# Reading a Binder's Interface, Replacement by Replacement

The target is methyltransferase type 12 from Methanococcus.

Target sequence: MEIDWAEHFRKNYAKTQFKSETESKNFWDSFSKNYAKNVLKNERIEKNMNYFKNNFELDENTSILEIGPGPGTYTIPLAKEVKEVTVIEQSTGMIDILKNRMEEEGLTNINIINKRWDDVQLGNDFLNHDIVFSSYSLGVDDMEDSLKKMNDAAKKYCCILTFGTRQAWKEIYNKIGEVLIENDENRKEFGLTYILIYNILHQIGIYADVKITEKPFSQVFCDLDEAVSHYLERFKARGKIYPTKEQISKVKDILSTELTKTEDSFKFEKFSKEAMIYWKKEI

Starting binder sequence: GKKLSKKKRKIVRKLLKNYPEELTEDSISLMELFDNEDPEFFEKLVDMMRKYSSEEIMVVLGIMQVVFGVDYGALMELYSFLKENFVDN

The two are predicted to dock like this:
Amino acid sequence: MEIDWAEHFRKNYAKTQFKSETESKNFWDSFSKNYAKNVLKNERIEKNMNYFKNNFELDENTSILEIGPGPGTYTIPLAKEVKEVTVIEQSTGMIDILKNRMEEEGLTNINIINKRWDDVQLGNDFLNHDIVFSSYSLGVDDMEDSLKKMNDAAKKYCCILTFGTRQAWKEIYNKIGEVLIENDENRKEFGLTYILIYNILHQIGIYADVKITEKPFSQVFCDLDEAVSHYLERFKARGKIYPTKEQISKVKDILSTELTKTEDSFKFEKFSKEAMIYWKKEI
Amino acid sequence: GKKLSKKKRKIVRKLLKNYPEELTEDSISLMELFDNEDPEFFEKLVDMMRKYSSEEIMVVLGIMQVVFGVDYGALMELYSFLKENFVDN
């Protein structure tokens, strides 16, 4: 049986992508303006690095174990401040990126263990480090075991960066979905929040601190009709939902409440949260 | 728009040498759209997300941090948004 790939593409996404060149261009133009601002902002990394330096006793004698460094977003700046960083990374592609950055920066104090965090053992694969750090990398099979392993591996501190709240864009899509889909039990939530991790830590006798910071998200529209068009595209493309006039009116009412009218625009501004969960190792 | 510089193209090819050549060519095209601030970047990224594995796309986004100095966390938030709203059913 041969798959009709053209039909597969049309059924899943193509109608949204090819429905109107002007409409598609307007959507991506509006989205790209907001994205460009967010992508070019990296103050969060600098702020977190300053917090690490001021609160975790970072110096040239410090050793760090990092779980899941990705392309080295924190690995590289940390390695410039400390004696050594050991990283646990399963992705050879990410390791290649990290090695390229190490070469470019002239860094020789990063040790790479090409394994999953779930598959490494203290004493076999790595030794204790002053600080154990993970940034958005604890997608693990057993969170309690993972947190215990982090604590056992640390001499001084553990630190986890993770989601503090649901992503800001989900809330407005959920409200619109309630109008368009009578029983939308399929709305997805990014479920991992710091609350789960904190409660597990508390139950195993670790009393962590939590620092919440804001991550801004904004969208700007020239008028309310553009905003309605923008938010409806997801439901048209994905769910093939073509709202009635009454439903469009209700979506307009929601957006008029959720957006702030300015002289020249309608603006959505929301803040997501990043959670830093950290604790000092008890002697 | 303008093409990616020779230096940047070499970096992309080096970091994707163990991946299919098709991924390398698509990634160079994607990064040219990004560098030119072309909104077709988002449509191209969604097309690639339907064609390649999650691991392959995450590596490509990691390379964008190397090539452009952009925040990988922000690229991952974009990835999650596009995946949920335009890729997954």

Every structure and every binding outcome below is computed; none has been measured in an experiment.

## E43→K

The first design changes one residue on the binder's helix 3, E43→K, and it is predicted to be neutral for binding. The starting binder therefore remains the incumbent. In the incumbent, E43 only grazes the target's Q17, S24 and W28. In the new model, K43 settles against W28. The replacement reverses a charge, but none of these target neighbours is charged, which may be why the swap costs nothing and earns nothing.

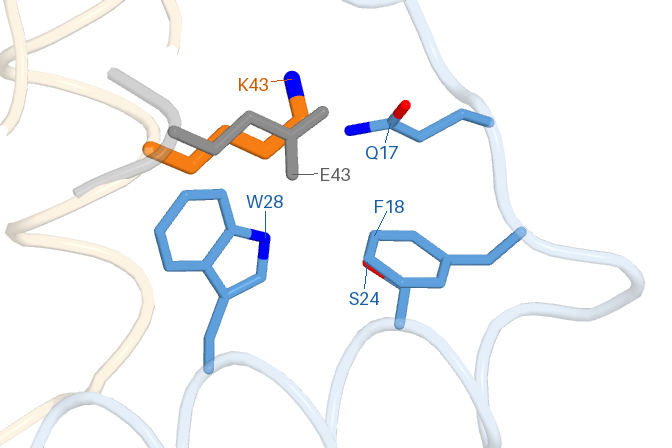
Close-up of E43→K, with the old side chain in gray, the new one in orange and the target's Q17, F18, S24 and W28 in blue. Only one of the repeated predictions is pictured each time, with dashes for its possible hydrogen bonds; the discussion ignores those that don't recur across predictions.

## F42→Y/A74→E/N85→F/D88→A

This design makes four replacements: F42→Y on helix 3, A74→E and N85→F on helix 5, and D88→A in the loop at the binder's C-terminal end. Together they probably leave the binder holding the target more tightly, so this design becomes the incumbent.

Y42 keeps its ring against the target's W28, F31 and S32, trading contact with Y35 for contact with A36. E74 still touches V39 and adds a salt bridge to the target's R44. N85 had a hydrogen bond to R234; F85 gives that up and lies against Y173 and R234 instead. D88 loses a hydrogen bond that its backbone made to R238. A new charge pair and a new aromatic contact plausibly outweigh the lost hydrogen bonds, but the four changes arrive together, so none can be credited alone.

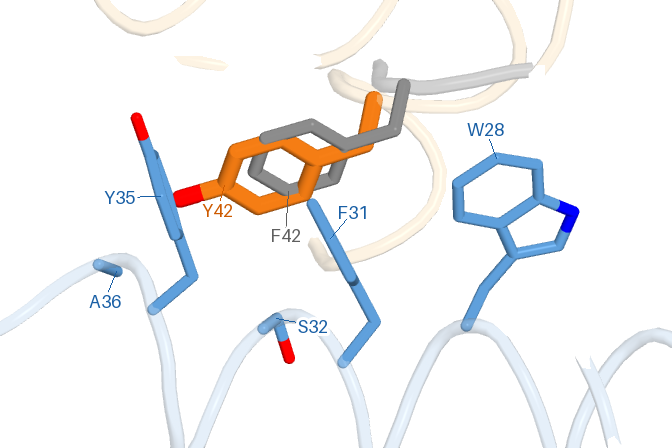
Close-up of F42→Y, with the target's W28, F31, S32, Y35 and A36.

## L75→Y

Binding after L75→Y, on helix 5, is predicted to be worse than that of the incumbent, which stays in place. L75 sits at the edge of the interface, just reaching the target's L40. Y75 makes fuller contact with V39, and the binder's L78 and L82 also pick up contacts, with F31 and W28. Yet the whole binder shifts in its modelled position. Perhaps the larger, more polar side chain fits poorly beside these aliphatic residues; the added contacts alone would not suggest a loss.

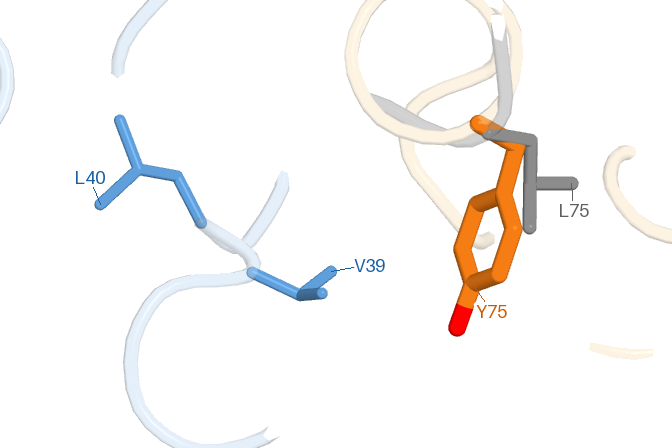
Close-up of L75→Y, with the target's V39 and L40.

## N18→E

N18→E, in a loop near the binder's N-terminus, is by prediction a loss for binding, and the incumbent is kept. N18 lies at the fringe, lightly touching the target's D96. E18 holds no lasting contact with the target at all. The likely reason is charge: glutamate brings a negative group towards an aspartate that is also negative, where the neutral asparagine had no such quarrel.

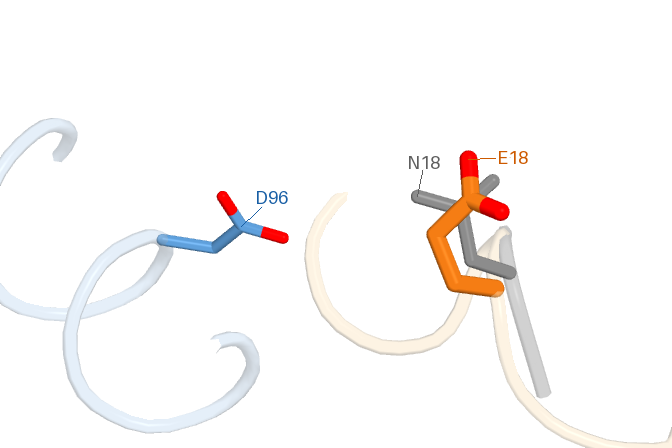
Close-up of N18→E, with the target's D96.

## V66→F

When introduced on helix 4, V66→F is predicted to have no real effect on binding, so the incumbent does not change. V66 rests against the target's R101. The much larger F66 reaches N100 and E104 as well, and L78 elsewhere on the binder gains contact with F31. More contact brings no predicted benefit here. One possible reading is that these neighbours, all polar or charged, offer little to a greasy ring.

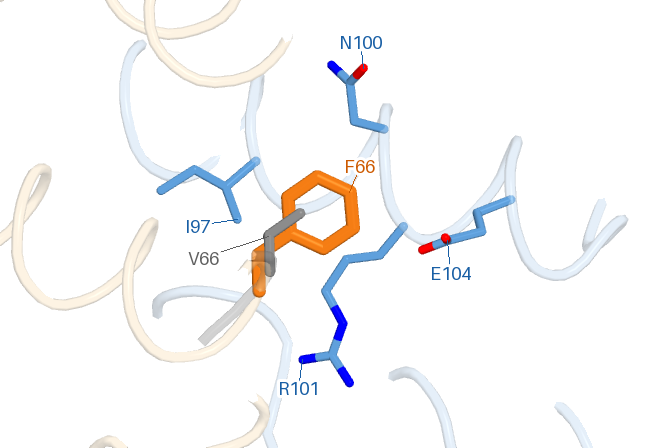
Close-up of V66→F, with the target's I97, N100, R101 and E104.

## F34→M/E55→N/I63→V/V87→H

Four replacements come together here: F34→M on helix 2, E55→N and I63→V on helix 4, and V87→H on helix 5. According to the prediction, they make the binder far worse at holding the target, and the incumbent stands.

M34 touches the target's L40 as lightly as F34 did, and V63 still meets I97, though with a smaller side chain. The clearer losses are elsewhere. E55 had a hydrogen bond to S91, and N55 has no lasting contact. V87 lay against H8, whereas H87 merely brushes R238. The binder's F86 also loses its contact with F27. Several small losses may add up, but the design cannot say which replacement matters most.

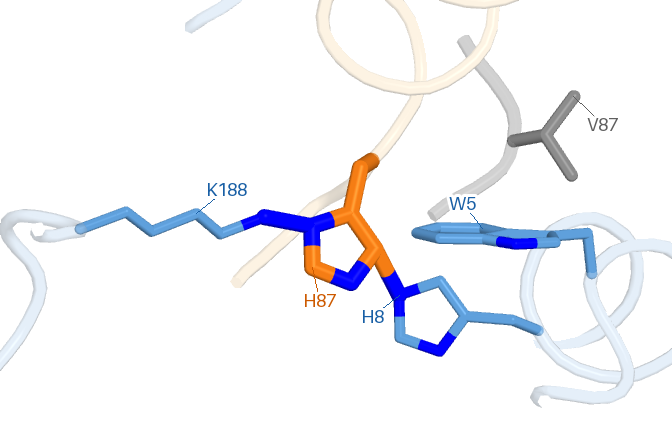
Close-up of V87→H, with the old binder laid onto the new pose and the target's W5, H8 and K188 shown.

## E43→F/V66→M/Y72→W/A88→W

This design enlarges hydrophobic surface at several places: E43→F on helix 3, V66→M on helix 4, Y72→W on helix 5 and A88→W in the C-terminal loop. The set is predicted to be destabilizing for binding, and the incumbent is retained.

Contact by contact, the model looks richer. F43 adds the target's F9 to W28, M66 adds I97 and N100 to R101, and W88 lies against A237 and R238. W72 keeps the P71 and M94 contacts that Y72 had. However, the binder shifts, and Q65 exchanges its hydrogen bond with T73 for one with R101. Four bulkier side chains may be hard to fit at once, but the contacts do not settle the matter or single out a culprit.

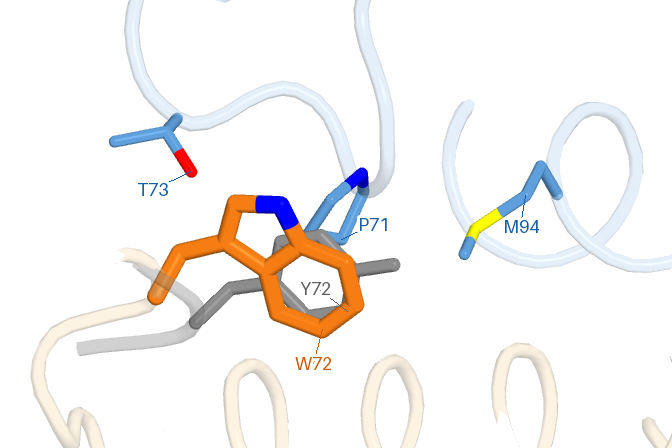
Close-up of Y72→W, with the target's P71, T73 and M94.

## V66→I

On its own, V66→I probably leaves the binder holding the target less tightly, and the incumbent carries on. I66 keeps the contact with the target's R101 and adds I97, while the binder's F86 gains T16. Nothing in these contacts explains the drop. It does show that, at position 66, extra hydrophobic contact is no guarantee of a better prediction.

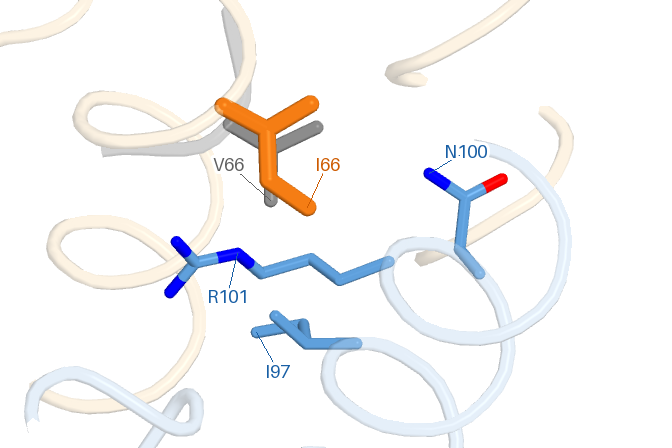
Close-up of V66→I, with the target's I97, N100 and R101.

## F81→K

Binding after F81→K, on helix 5, is predicted to be worse than that of the incumbent, which is not replaced. F81 sits among three aromatic residues of the target: F31, Y35 and W169. K81 still touches F31 and W169 but loses Y35, and the nearby salt bridge between the binder's E74 and the target's R44 also disappears. A likely reason is that a charged, flexible chain is a poor substitute for a ring in aromatic surroundings.

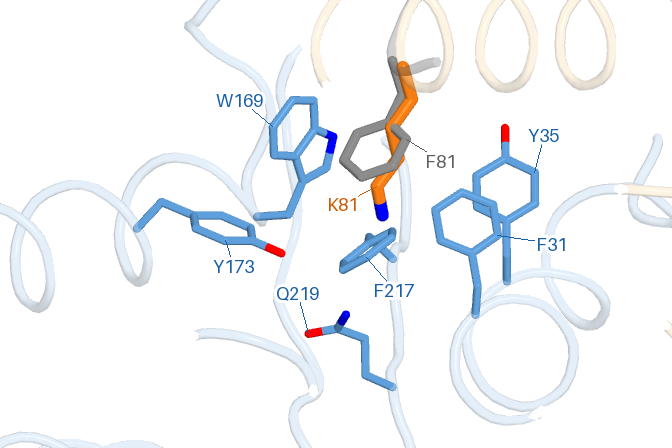
Close-up of F81→K, with the target's F31, Y35, W169, Y173, F217 and Q219.

## G73→Q

G73→Q, on helix 5, is predicted to be a gain for binding, and this design becomes the new incumbent. G73 has no side chain and barely meets the target's R44. Q73 lies against both R44 and Y136. Around it, V46 gains W28, Q65 gains T73 and F81 gains Y173, although E74 loses its salt bridge with R44. The plausible reason is simple: a long, polar side chain fills space that glycine left empty, beside target residues that are themselves partly polar.

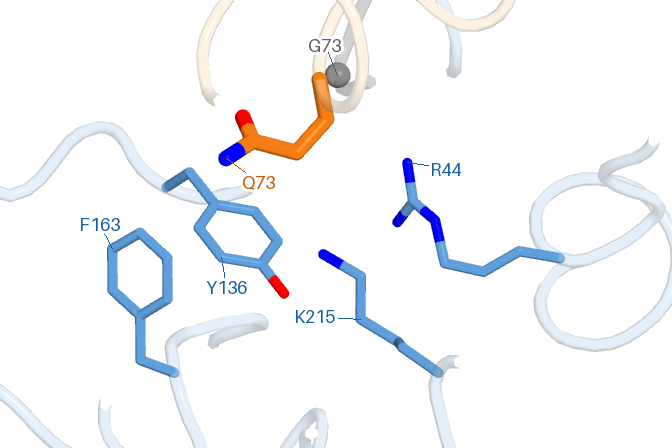
Close-up of G73→Q, with the target's R44, Y136, F163 and K215.

## S80→P

When introduced into helix 5, S80→P is predicted to impair binding severely, so the incumbent holds its place. S80 makes no lasting contact with the target, and P80 actually gains one, with W169. But the binder shifts, and contacts disappear at P39 with S32, at R50 with Y13 and at F81 with Y173. Proline disrupts helices, and a disturbed helix 5 would probably misplace the many residues that it presents to the target.

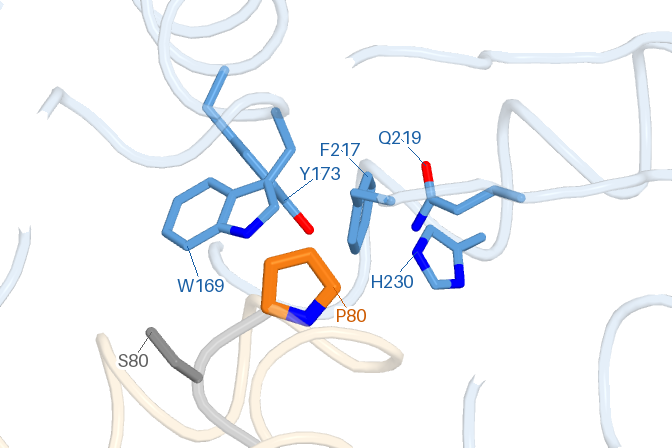
Close-up of S80→P, with the old binder laid onto the new pose and the target's W169, Y173, F217, Q219 and H230 shown.

## G62→N/E74→F/E77→Q/F81→Y

The replacements here are G62→N on helix 4 and E74→F, E77→Q and F81→Y on helix 5. According to the prediction, they make the binder far worse at holding the target, and the incumbent is unchanged.

The model gives no dependable placement for this design, so its new contacts cannot be read. What is at stake is clear from the incumbent: E74 and E77 both form salt bridges with the target's K215, E74 also hydrogen-bonds to N42, and F81 lies against F31, W169 and Y173. Removing two negative charges near a lysine may well contribute, but the separate effects remain unknown.

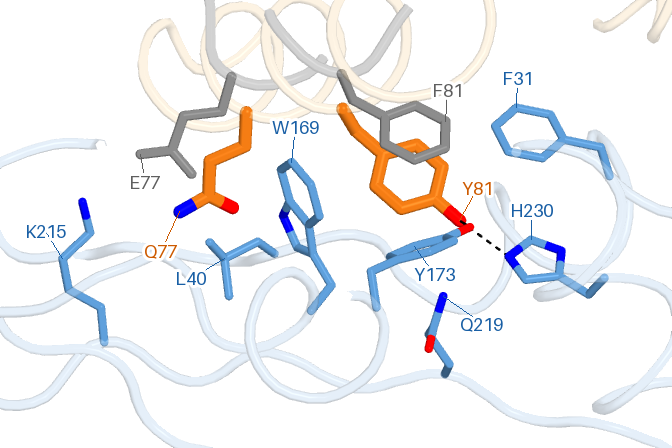
Close-up of F81→Y and E77→Q, with the target's F31, L40, W169, Y173, K215, Q219 and H230.

## E74→D

E74→D, on helix 5, is predicted to be neutral for binding, and the incumbent remains. D74 keeps the hydrogen bond to the target's N42 and the salt bridge to K215, and adds a salt bridge to R44 and contacts with V39 and L40. Against that, the binder's E84 loses a salt bridge with R234. The shared negative charge probably explains why the two acids perform alike.

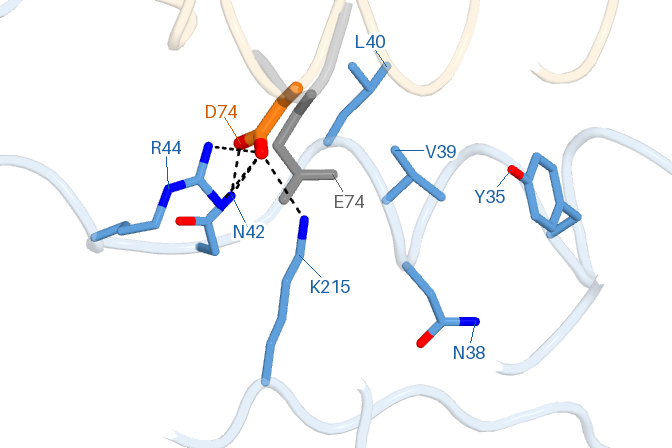
Close-up of E74→D, with the target's Y35, N38, V39, L40, N42, R44 and K215.

## V66→A

V66→A, on helix 4, probably leaves the binder holding the target more tightly, and this design takes over as the incumbent. A66 keeps the contact with the target's R101. Elsewhere, R50 loses Y13, E55 loses its hydrogen bond to S91 and F85 loses E233, so the contacts do not account for the gain. A small side chain may simply suit this spot, though the neutral phenylalanine and poorer isoleucine show that size alone does not order the results.

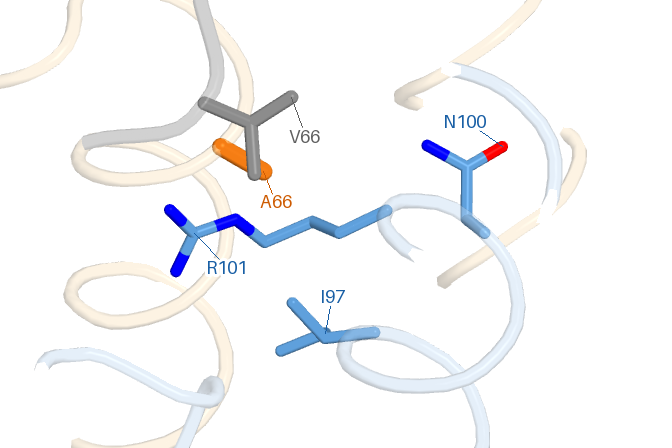
Close-up of V66→A, with the target's I97, N100 and R101.

## The best design

The last incumbent is the best design overall. It carries F42→Y, V66→A, G73→Q, A74→E, N85→F and D88→A, and its predicted binding is far better than that of the starting binder.

Final binder sequence: GKKLSKKKRKIVRKLLKNYPEELTEDSISLMELFDNEDPEFYEKLVDMMRKYSSEEIMVVLGIMQAVFGVDYQELMELYSFLKEFFVAN

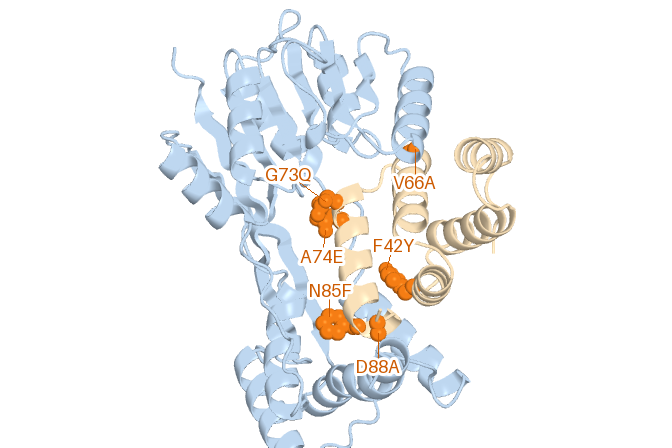
The whole final complex, with the target in pale blue, the binder in pale orange and the side chains that differ from the start as orange spheres.

## What this target wants from a binder

The predictions favor a helix 5 that presents two kinds of side chain. Towards the target's F31, W169 and Y173, it wants aromatic rings: F81 belongs here, since lysine is predicted to be worse, and F85 joins it in the best design. Towards K215 and R44, it wants negative charge. Either acid serves at position 74, and E77 also pairs with K215. Losing both acids coincides with a steep predicted drop, though other changes came with it.

Helix 3 supplies a ring at position 42 for W28, F31, S32 and Y35. Position 73 favors glutamine over glycine, beside R44 and Y136. At position 66, next to R101, alanine is the best choice seen; larger hydrophobic residues add contacts without adding predicted binding.

The predictions also advise against proline in helix 5, against extra negative charge near D96, and against tyrosine at position 75. The broadest lesson is that a longer list of contacts does not ensure a better binder: charge, fit and an undisturbed pose appear to matter as well.